The target is the ferric uptake regulation protein from Bacillota.

Target sequence: MDLKEMRKLLIDNKYKITKQREILFTILDKNQGNHLSPEELHLLANKVDKDLGIATVYRTLVIFDKLNIVHKLDFDDNRYRYEIIRDDDSHQHHHLLCKKCGKIIEVKEDYLENLENLIETKYKFKITNHDLKFYGVCSDCYVSDEKK

Starting binder: SRERRRRLRRAIIFHYEILMELIREQAEYVETEDETEEERELFFEELREQGRRLMALIREYRAQ

The predicted pose of the binder on its target:
């Protein structure tokens, strides 16, 4: 999704196009693969517009989430993260969360197909989506722990 | 553990401060009247979600 498509979605759904909303979209677009929290997005946005408040960030993100411009991701670290939705609905990412530094690593491979088939057969349940997270220690933090 | 309790306390303070800042800015924003009723309702639902997360953290902290 590009900026023109985002503008069209806002207009079609009777939302205002503002410079601050365009700034936030542009930052999210430049940071694809980086799962930004509202606070991280706010810090980056303030480098461009120091008057852009944290509430504007949250207001914009809830609109973007409603319009399916962004994914809202919950990693059980008590912070929601956001990234722009890609058009590939079969794009299945799994996430590794470092419990030490909070880094999120995206696993692009889909290793769950066989498990999903077994579950669907066993329980007569149609799986339409999944959310798989692994918790651990990233390589940077793991090396530090070994020096103990 | 003591480490878990410290992390929970930090998270509680962090979410409390975010929620208070959102409420403060919303009060000022309403005076400008650029927001539609639907935008306002979406934002208030986000405030409620932030409140639910804060309460969940507090409950977890008290259970330690």
């Amino acid at each position: 999704m590009d900026l023109k498509e985002m503008r069209k979605l806002l207009i079609d759904n009777k939302y205002k196009i503002t410079k601050q909303r365009e700034i936030l979209f542009t930052i999210l677009d430049k940071n694809q693969g980086n799962h930004l929290s509202p606070e991280e997005l706010h810090l980056l946005a303030n480098k461009v517009d120091k008057d852009l408040g944290i509430a504007t960030v949250y207001r914009t993100l809830v609109i973007f989430d409603k319009l399916n411009i962004v994914h809202k991701l919950d990693f059980d670290d008590n912070r929601y993260r956001y990234e722009i939705i890609r058009d590939d609905d079969s794009h299945q990412h799994h996430h590794l969360l470092c419990k030490k530094c909070g880094k999120i690593i995206e696993v692009k491979e889909d290793y769950l197909e066989n498990l999903e088939n077994l579950i669907e057969t066993k329980y007569k349940f149609k799986i339409t989506n999944h959310d798989l997270k692994f918790y651990g220690v990233c390589s940077d933090c793991y090396v530090s722990d070994e020096k103990k | 553990s003591r480490e878990r309790r410290r992390r929970l306390r930090r998270a509680i303070i962090f979410h409390y401060e975010i929620l208070m800042e959102l409420i403060r800015e919303q009060a000022e924003y309403v005076e400008t009247e650029d927001e539609t009723e639907e935008e306002r309702e979406l934002f208030f639902e986000e405030l409620r979600e932030q409140g639910r997360r804060l309460m969940a953290l507090i409950r977890e902290y008290r259970a330690q």

All structures and changes in binding described here were computed, not measured.

Trial 1 introduced I18K, E38Y and L57F into the starting binder, and predicted binding was much weaker. In the first helix, K18 kept isoleucine's packing against the target's E39 and Y58, adding a salt bridge to the former and a hydrogen bond to the latter. In the second helix, Y38 lay against target Y15 but gave up glutamate's hydrogen bond to it and the salt bridge with target K66. F57 touched target N78, as leucine had. The new polar contacts evidently did not offset the costs, though no single mutation could be blamed.

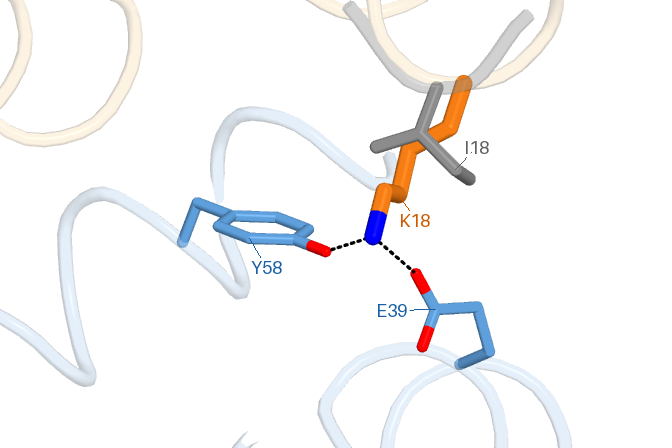
I18K beside target E39 and Y58, with the old side chain in gray, the new one in orange and target residues in blue. Each close-up shows one of several predicted models, with close polar atoms joined by dashes; some don't hold up in repeat predictions, and the text doesn't count them.

Trial 2 paired I18P with Q50V, and the modelled interface deteriorated sharply. P18 still met target E39 but no longer reached Y58, while position 50, in the second helix, only grazed Y58 with either side chain. The binder's Y29 also came off target R59. Proline lacks the backbone NH that a helix needs, so a distorted first helix was a plausible cause.

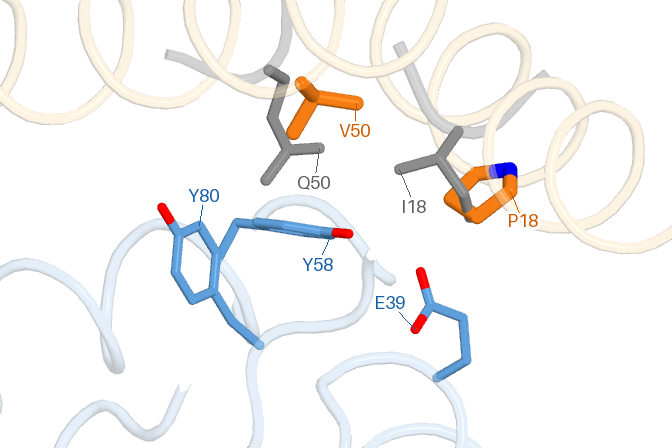
I18P and Q50V with target E39, Y58 and Y80.

In trial 3, F14M, E21D and F43L sent predicted affinity far down. In the first helix, M14 retained the contact with target R79 but lost E39, and the shorter D21 all but let go of target I54. In the second, L43 rested on target Y58 and R59, where phenylalanine had covered A55 and R59. Each replacement was smaller than the original, which may have left the surfaces fitting less snugly.

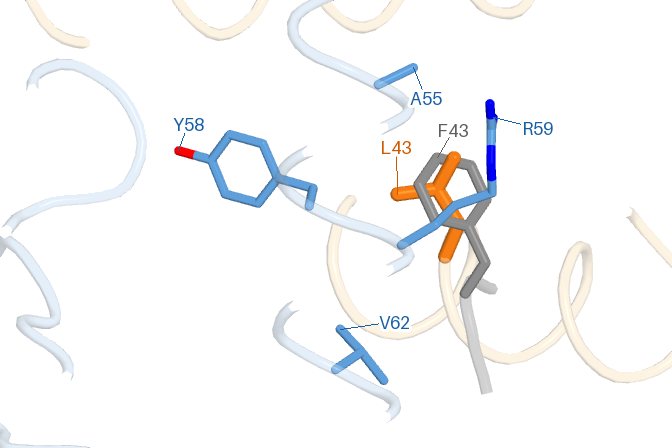
F43L with target A55, Y58, R59 and V62.

Trial 4, with F14N and L22K, was predicted to bind far more weakly. No reliable bound arrangement emerged, so there were no new contacts to inspect. The binder's F14 had lain against target E39 and R79, and its L22 against I54, A55 and Y58. Putting polar groups at both hydrophobic positions, especially a charge facing that largely nonpolar patch, probably made burial costly.

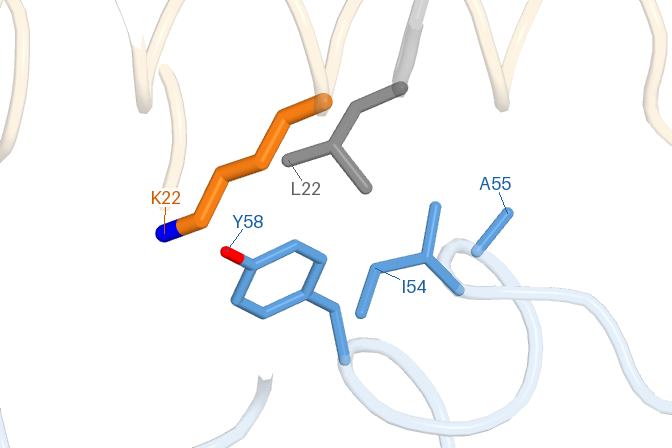
L22K with target I54, A55 and Y58.

Trial 5 tried E21R and E35Q, and predicted affinity rose. The binder's R21 leaned on target I54 just as glutamate had, and Q35, in the loop between the helices, remained at the fringe of target R59. The contacts therefore did not explain the gain, although the more positive overall charge may have mattered. Both mutations were carried forward, making this design the incumbent, or best so far.

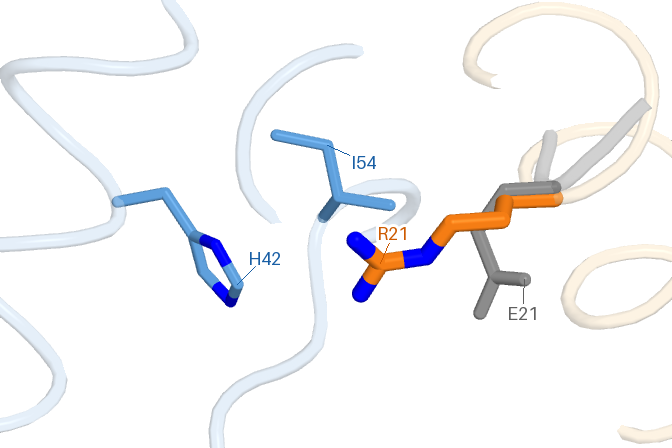
E21R with target H42 and I54.

Trial 6 combined F14Y, Q26W and E49I, and predicted binding was far weaker than the incumbent's. The complex could not be modelled with confidence. Previously, the binder's F14 had packed on target E39 and R79, while Q26 had hydrogen-bonded to target R59 and E49 to target Y80. Tryptophan's bulk, tyrosine's extra hydroxyl or isoleucine's lack of a polar group could each have contributed.

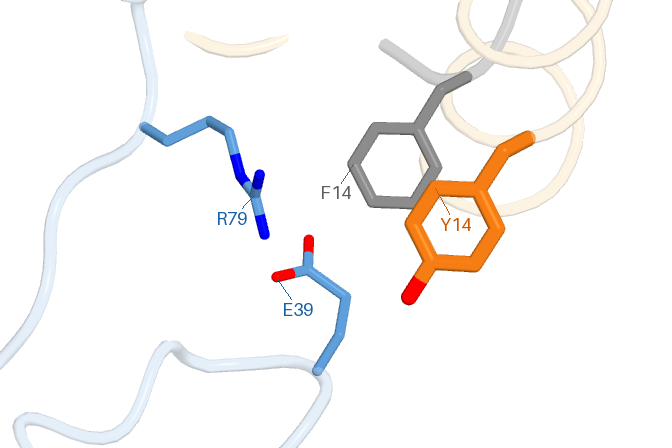
F14Y with target E39 and R79.

With T36S and R53A in trial 7, predicted affinity stayed about level, and the incumbent remained. Loop position 36 had no lasting contact before or after. Alanine at 53, in the second helix, gave up a salt bridge with target D74 and packing against N78 and Y80, while the binder's E49 gained a salt bridge with target K72. Either that compensated, or the arginine contributed less than its contacts suggested.

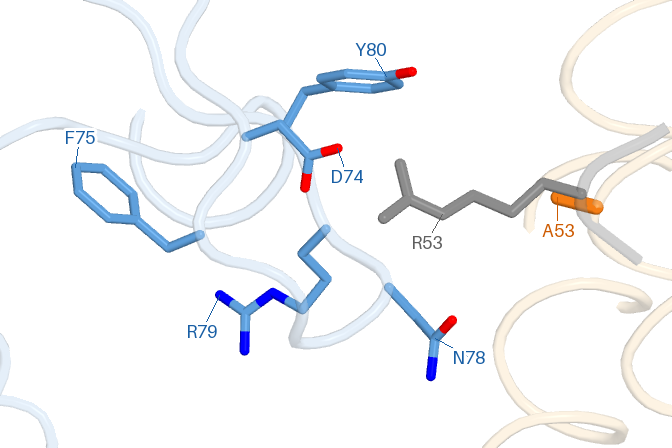
R53A with target D74, F75, N78, R79 and Y80.

Trial 8 placed E46F and Q50M on neighbouring turns of the second helix, and the modelled interface improved. F46 lost glutamate's salt bridge with target K72, but kept the packing on Y58 and V62 and extended it to Y80. M50 also settled against target Y80, which glutamine had only brushed. Covering this aromatic and aliphatic surface with hydrophobic side chains apparently outweighed the lost ion pair and some loosening along the first helix. The pair joined the incumbent, their separate contributions unknown.

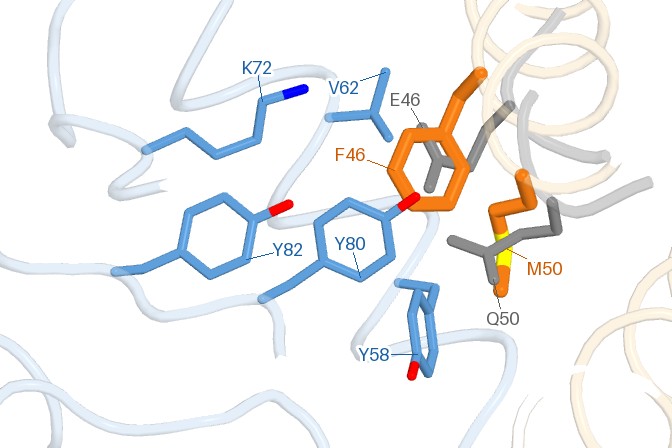
E46F and Q50M with target Y58, V62, K72, Y80 and Y82.

Trial 9 made L42D and F43H, also in the second helix, and predicted affinity fell steeply. Leucine had packed against target V62, I63 and K66. Aspartate gained a hydrogen bond to target Y15 and a salt bridge with K66, but abandoned V62 and I63. Histidine kept only target R59, where phenylalanine had also covered Y58 and V62. The polar bonds seemed a poor exchange for hydrophobic contact with this target helix.

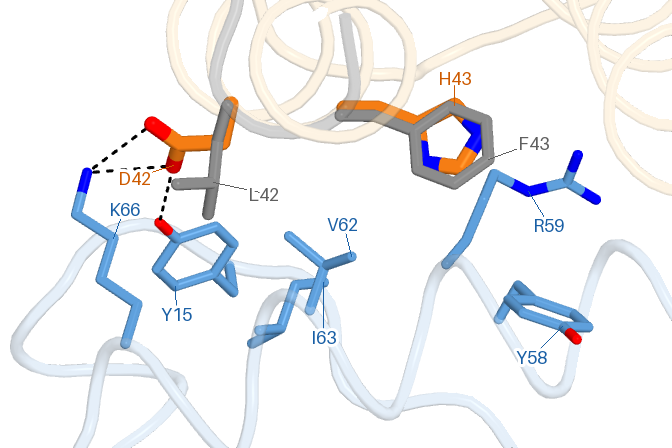
L42D and F43H with target Y15, Y58, R59, V62, I63 and K66.

The H15N and L22V mutations of trial 10 were expected to reduce affinity. In the first helix, N15 lost histidine's hydrogen bond to the backbone of target N78 and scarcely reached that residue. V22 kept target A55 and Y58 and added I54, and the binder's E25 gained hydrogen bonds to the target backbone nearby. The contacts gave no clear explanation, though valine is both shorter than leucine and less suited to a helix.

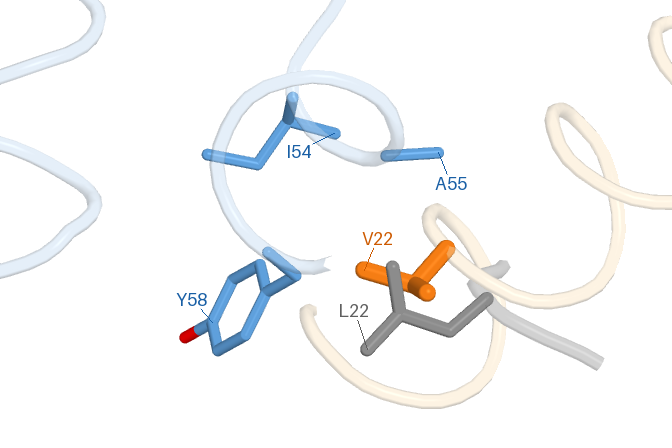
L22V with target I54, A55 and Y58.

Trial 11 brought together R4E, H15N and Y29G, and predicted binding was stronger. Position 4 made no stable contact in either form. This time N15 preserved the hydrogen bond to the backbone of target N78. G29 gave up tyrosine's packing on target R59, but the rest of the loop engaged: the backbone of binder V30 hydrogen-bonded to R59, E31 hydrogen-bonded to target T56, and D34 packed on target K16. Glycine may have freed the loop to settle closer, although it was never tested alone. All three mutations entered the incumbent. Asparagine was evidently tolerable at 15, shifting suspicion for trial 10 toward L22V.

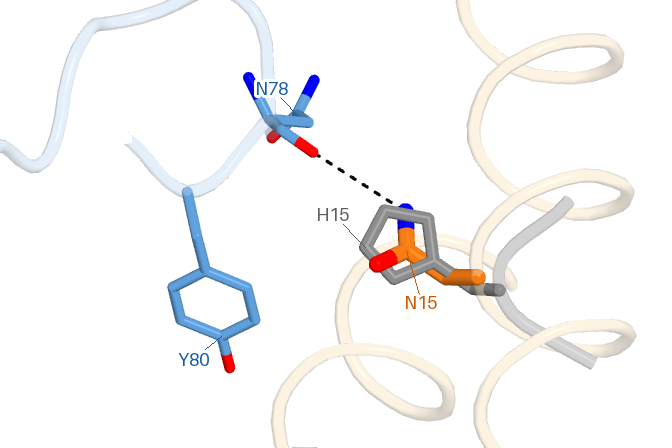
H15N with target N78 and Y80.

For trial 12, I18T, E31G and L42E lowered predicted affinity. T18 still packed on target Y58. G31 kept its backbone hydrogen bond to target R59 but lost those to T56 and the G53 backbone. E42 behaved like the earlier aspartate, bonding to target Y15 and K66 while leaving V62 and I63. That repetition suggested position 42 needed a hydrophobic side chain, though the lost loop bonds could also have mattered.

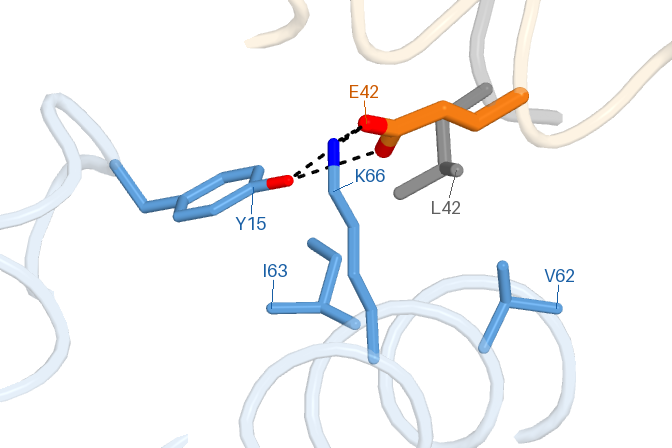
L42E with target Y15, V62, I63 and K66.

Trial 13 tested E38M and R53M, with no real change in predicted binding. The binder's E38 had by then been only skimming target N13 and Y15, and methionine packed against K14 and Y15. M53 stayed on target Y80 but lost N78 and the D74 salt bridge. The effects may have cancelled, but together with R53A the result suggested that the salt bridge was dispensable. Neither mutation was kept.

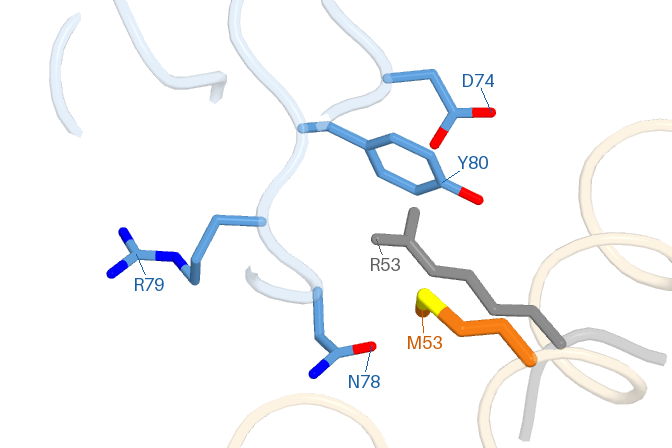
R53M with target D74, N78, R79 and Y80.

In trial 14, E33Q and L57I left the modelled interface about as good as the incumbent's, and were not adopted. Loop residue 33 hardly met target K16 with or without its charge, and I57 rested against target N78 as leucine had. Such conservative swaps at the margins probably gave the target little to distinguish.

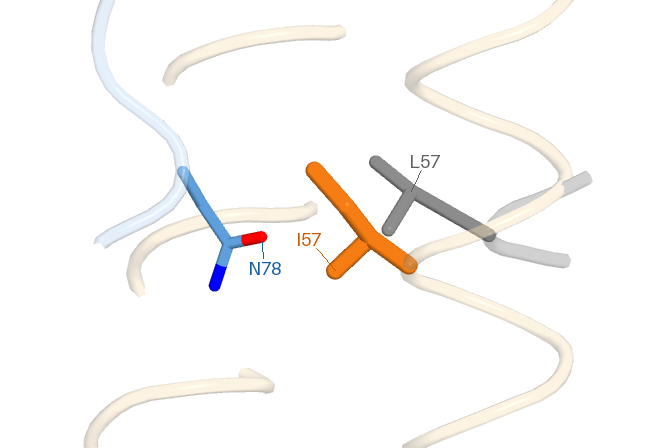
L57I with target N78.

Trial 15, carrying F43A and E49P, was predicted to bind much more weakly. Alanine lost phenylalanine's hold on target Y58 and R59, and proline replaced a salt bridge to target K72 with a glancing contact on Y80. The binder shifted position, breaking the hydrogen bonds from its N15, V30 and E31 to target N78, R59 and T56, respectively. Removing a large ring and putting proline inside the second helix could each have unseated it.

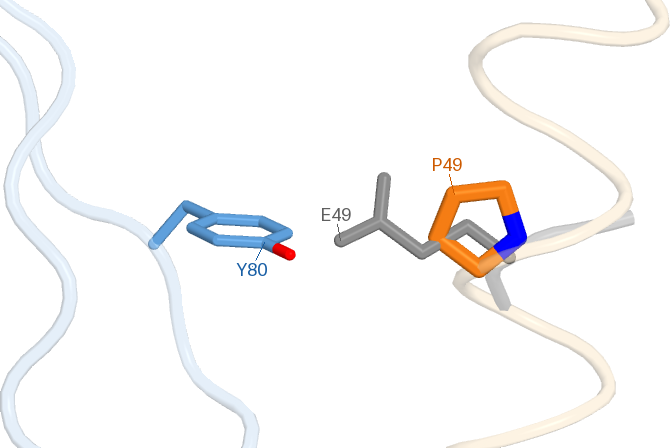
E49P with target Y80, the old binder laid onto the new pose.

Trial 16 made R7Q and R53K, and predicted affinity was essentially unchanged, so the incumbent stood. In the first helix, Q7 lost arginine's hydrogen bond to the backbone of target D76, and the binder's N15 lost its bond to N78. K53 reproduced arginine's salt bridge with target D74 and its packing on N78 and Y80. The bonds to this target loop therefore appeared to matter little.

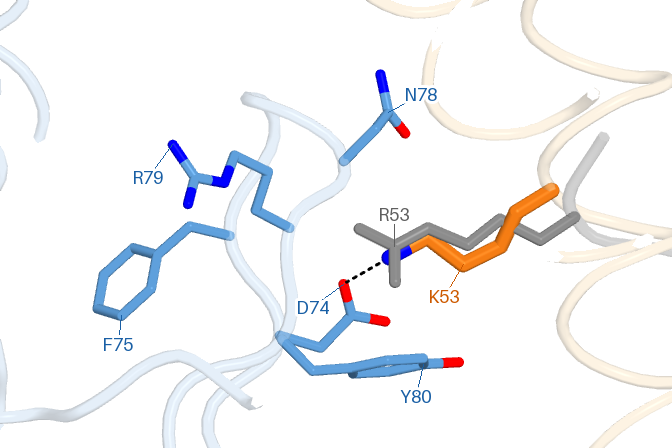
R53K with target D74, F75, N78, R79 and Y80.

The best design overall came from trial 11 and carried R4E, H15N, E21R, Y29G, E35Q, E46F and Q50M. Its interface was modelled with confidence, and its predicted binding was far stronger than the starting binder's.

Final binder: SREERRRLRRAIIFNYEILMRLIREQAEGVETEDQTEEERELFFEFLREMGRRLMALIREYRAQ

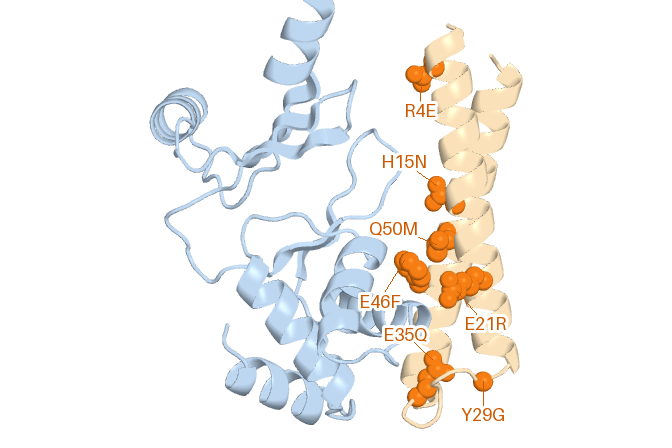
The whole final complex, with the target in pale blue, the binder in pale orange and side chains that differ from the start as orange spheres.

The predictions favored a binder that covered the target's A55, Y58, V62 and I63, and the adjoining Y80, with hydrophobic side chains. On the binder, that meant leucine at 22 and 42, phenylalanine at 43 and 46, and isoleucine at 18, with F14 against target E39. Methionine at 50 accompanied F46, although its Y80 contact was not evident in the final model. Because mutations always came in groups, these preferences remain inferences.

Around that core, the models favored a long side chain at binder position 21 against target I54, and a loop containing G29 and E31 that hydrogen-bonded to target G53, T56 and R59. The binder's Q26 also bonded to R59, its E39 paired with target R21, and its E49 with target K72. Binder positions 7, 15, 33, 36 and 53 looked more forgiving, and 57 accepted isoleucine.

The predictions argued against proline within either helix, smaller or more polar residues at binder positions 14, 18, 22 and 43, and trading the hydrophobic packing at 42 for a salt bridge to target K66.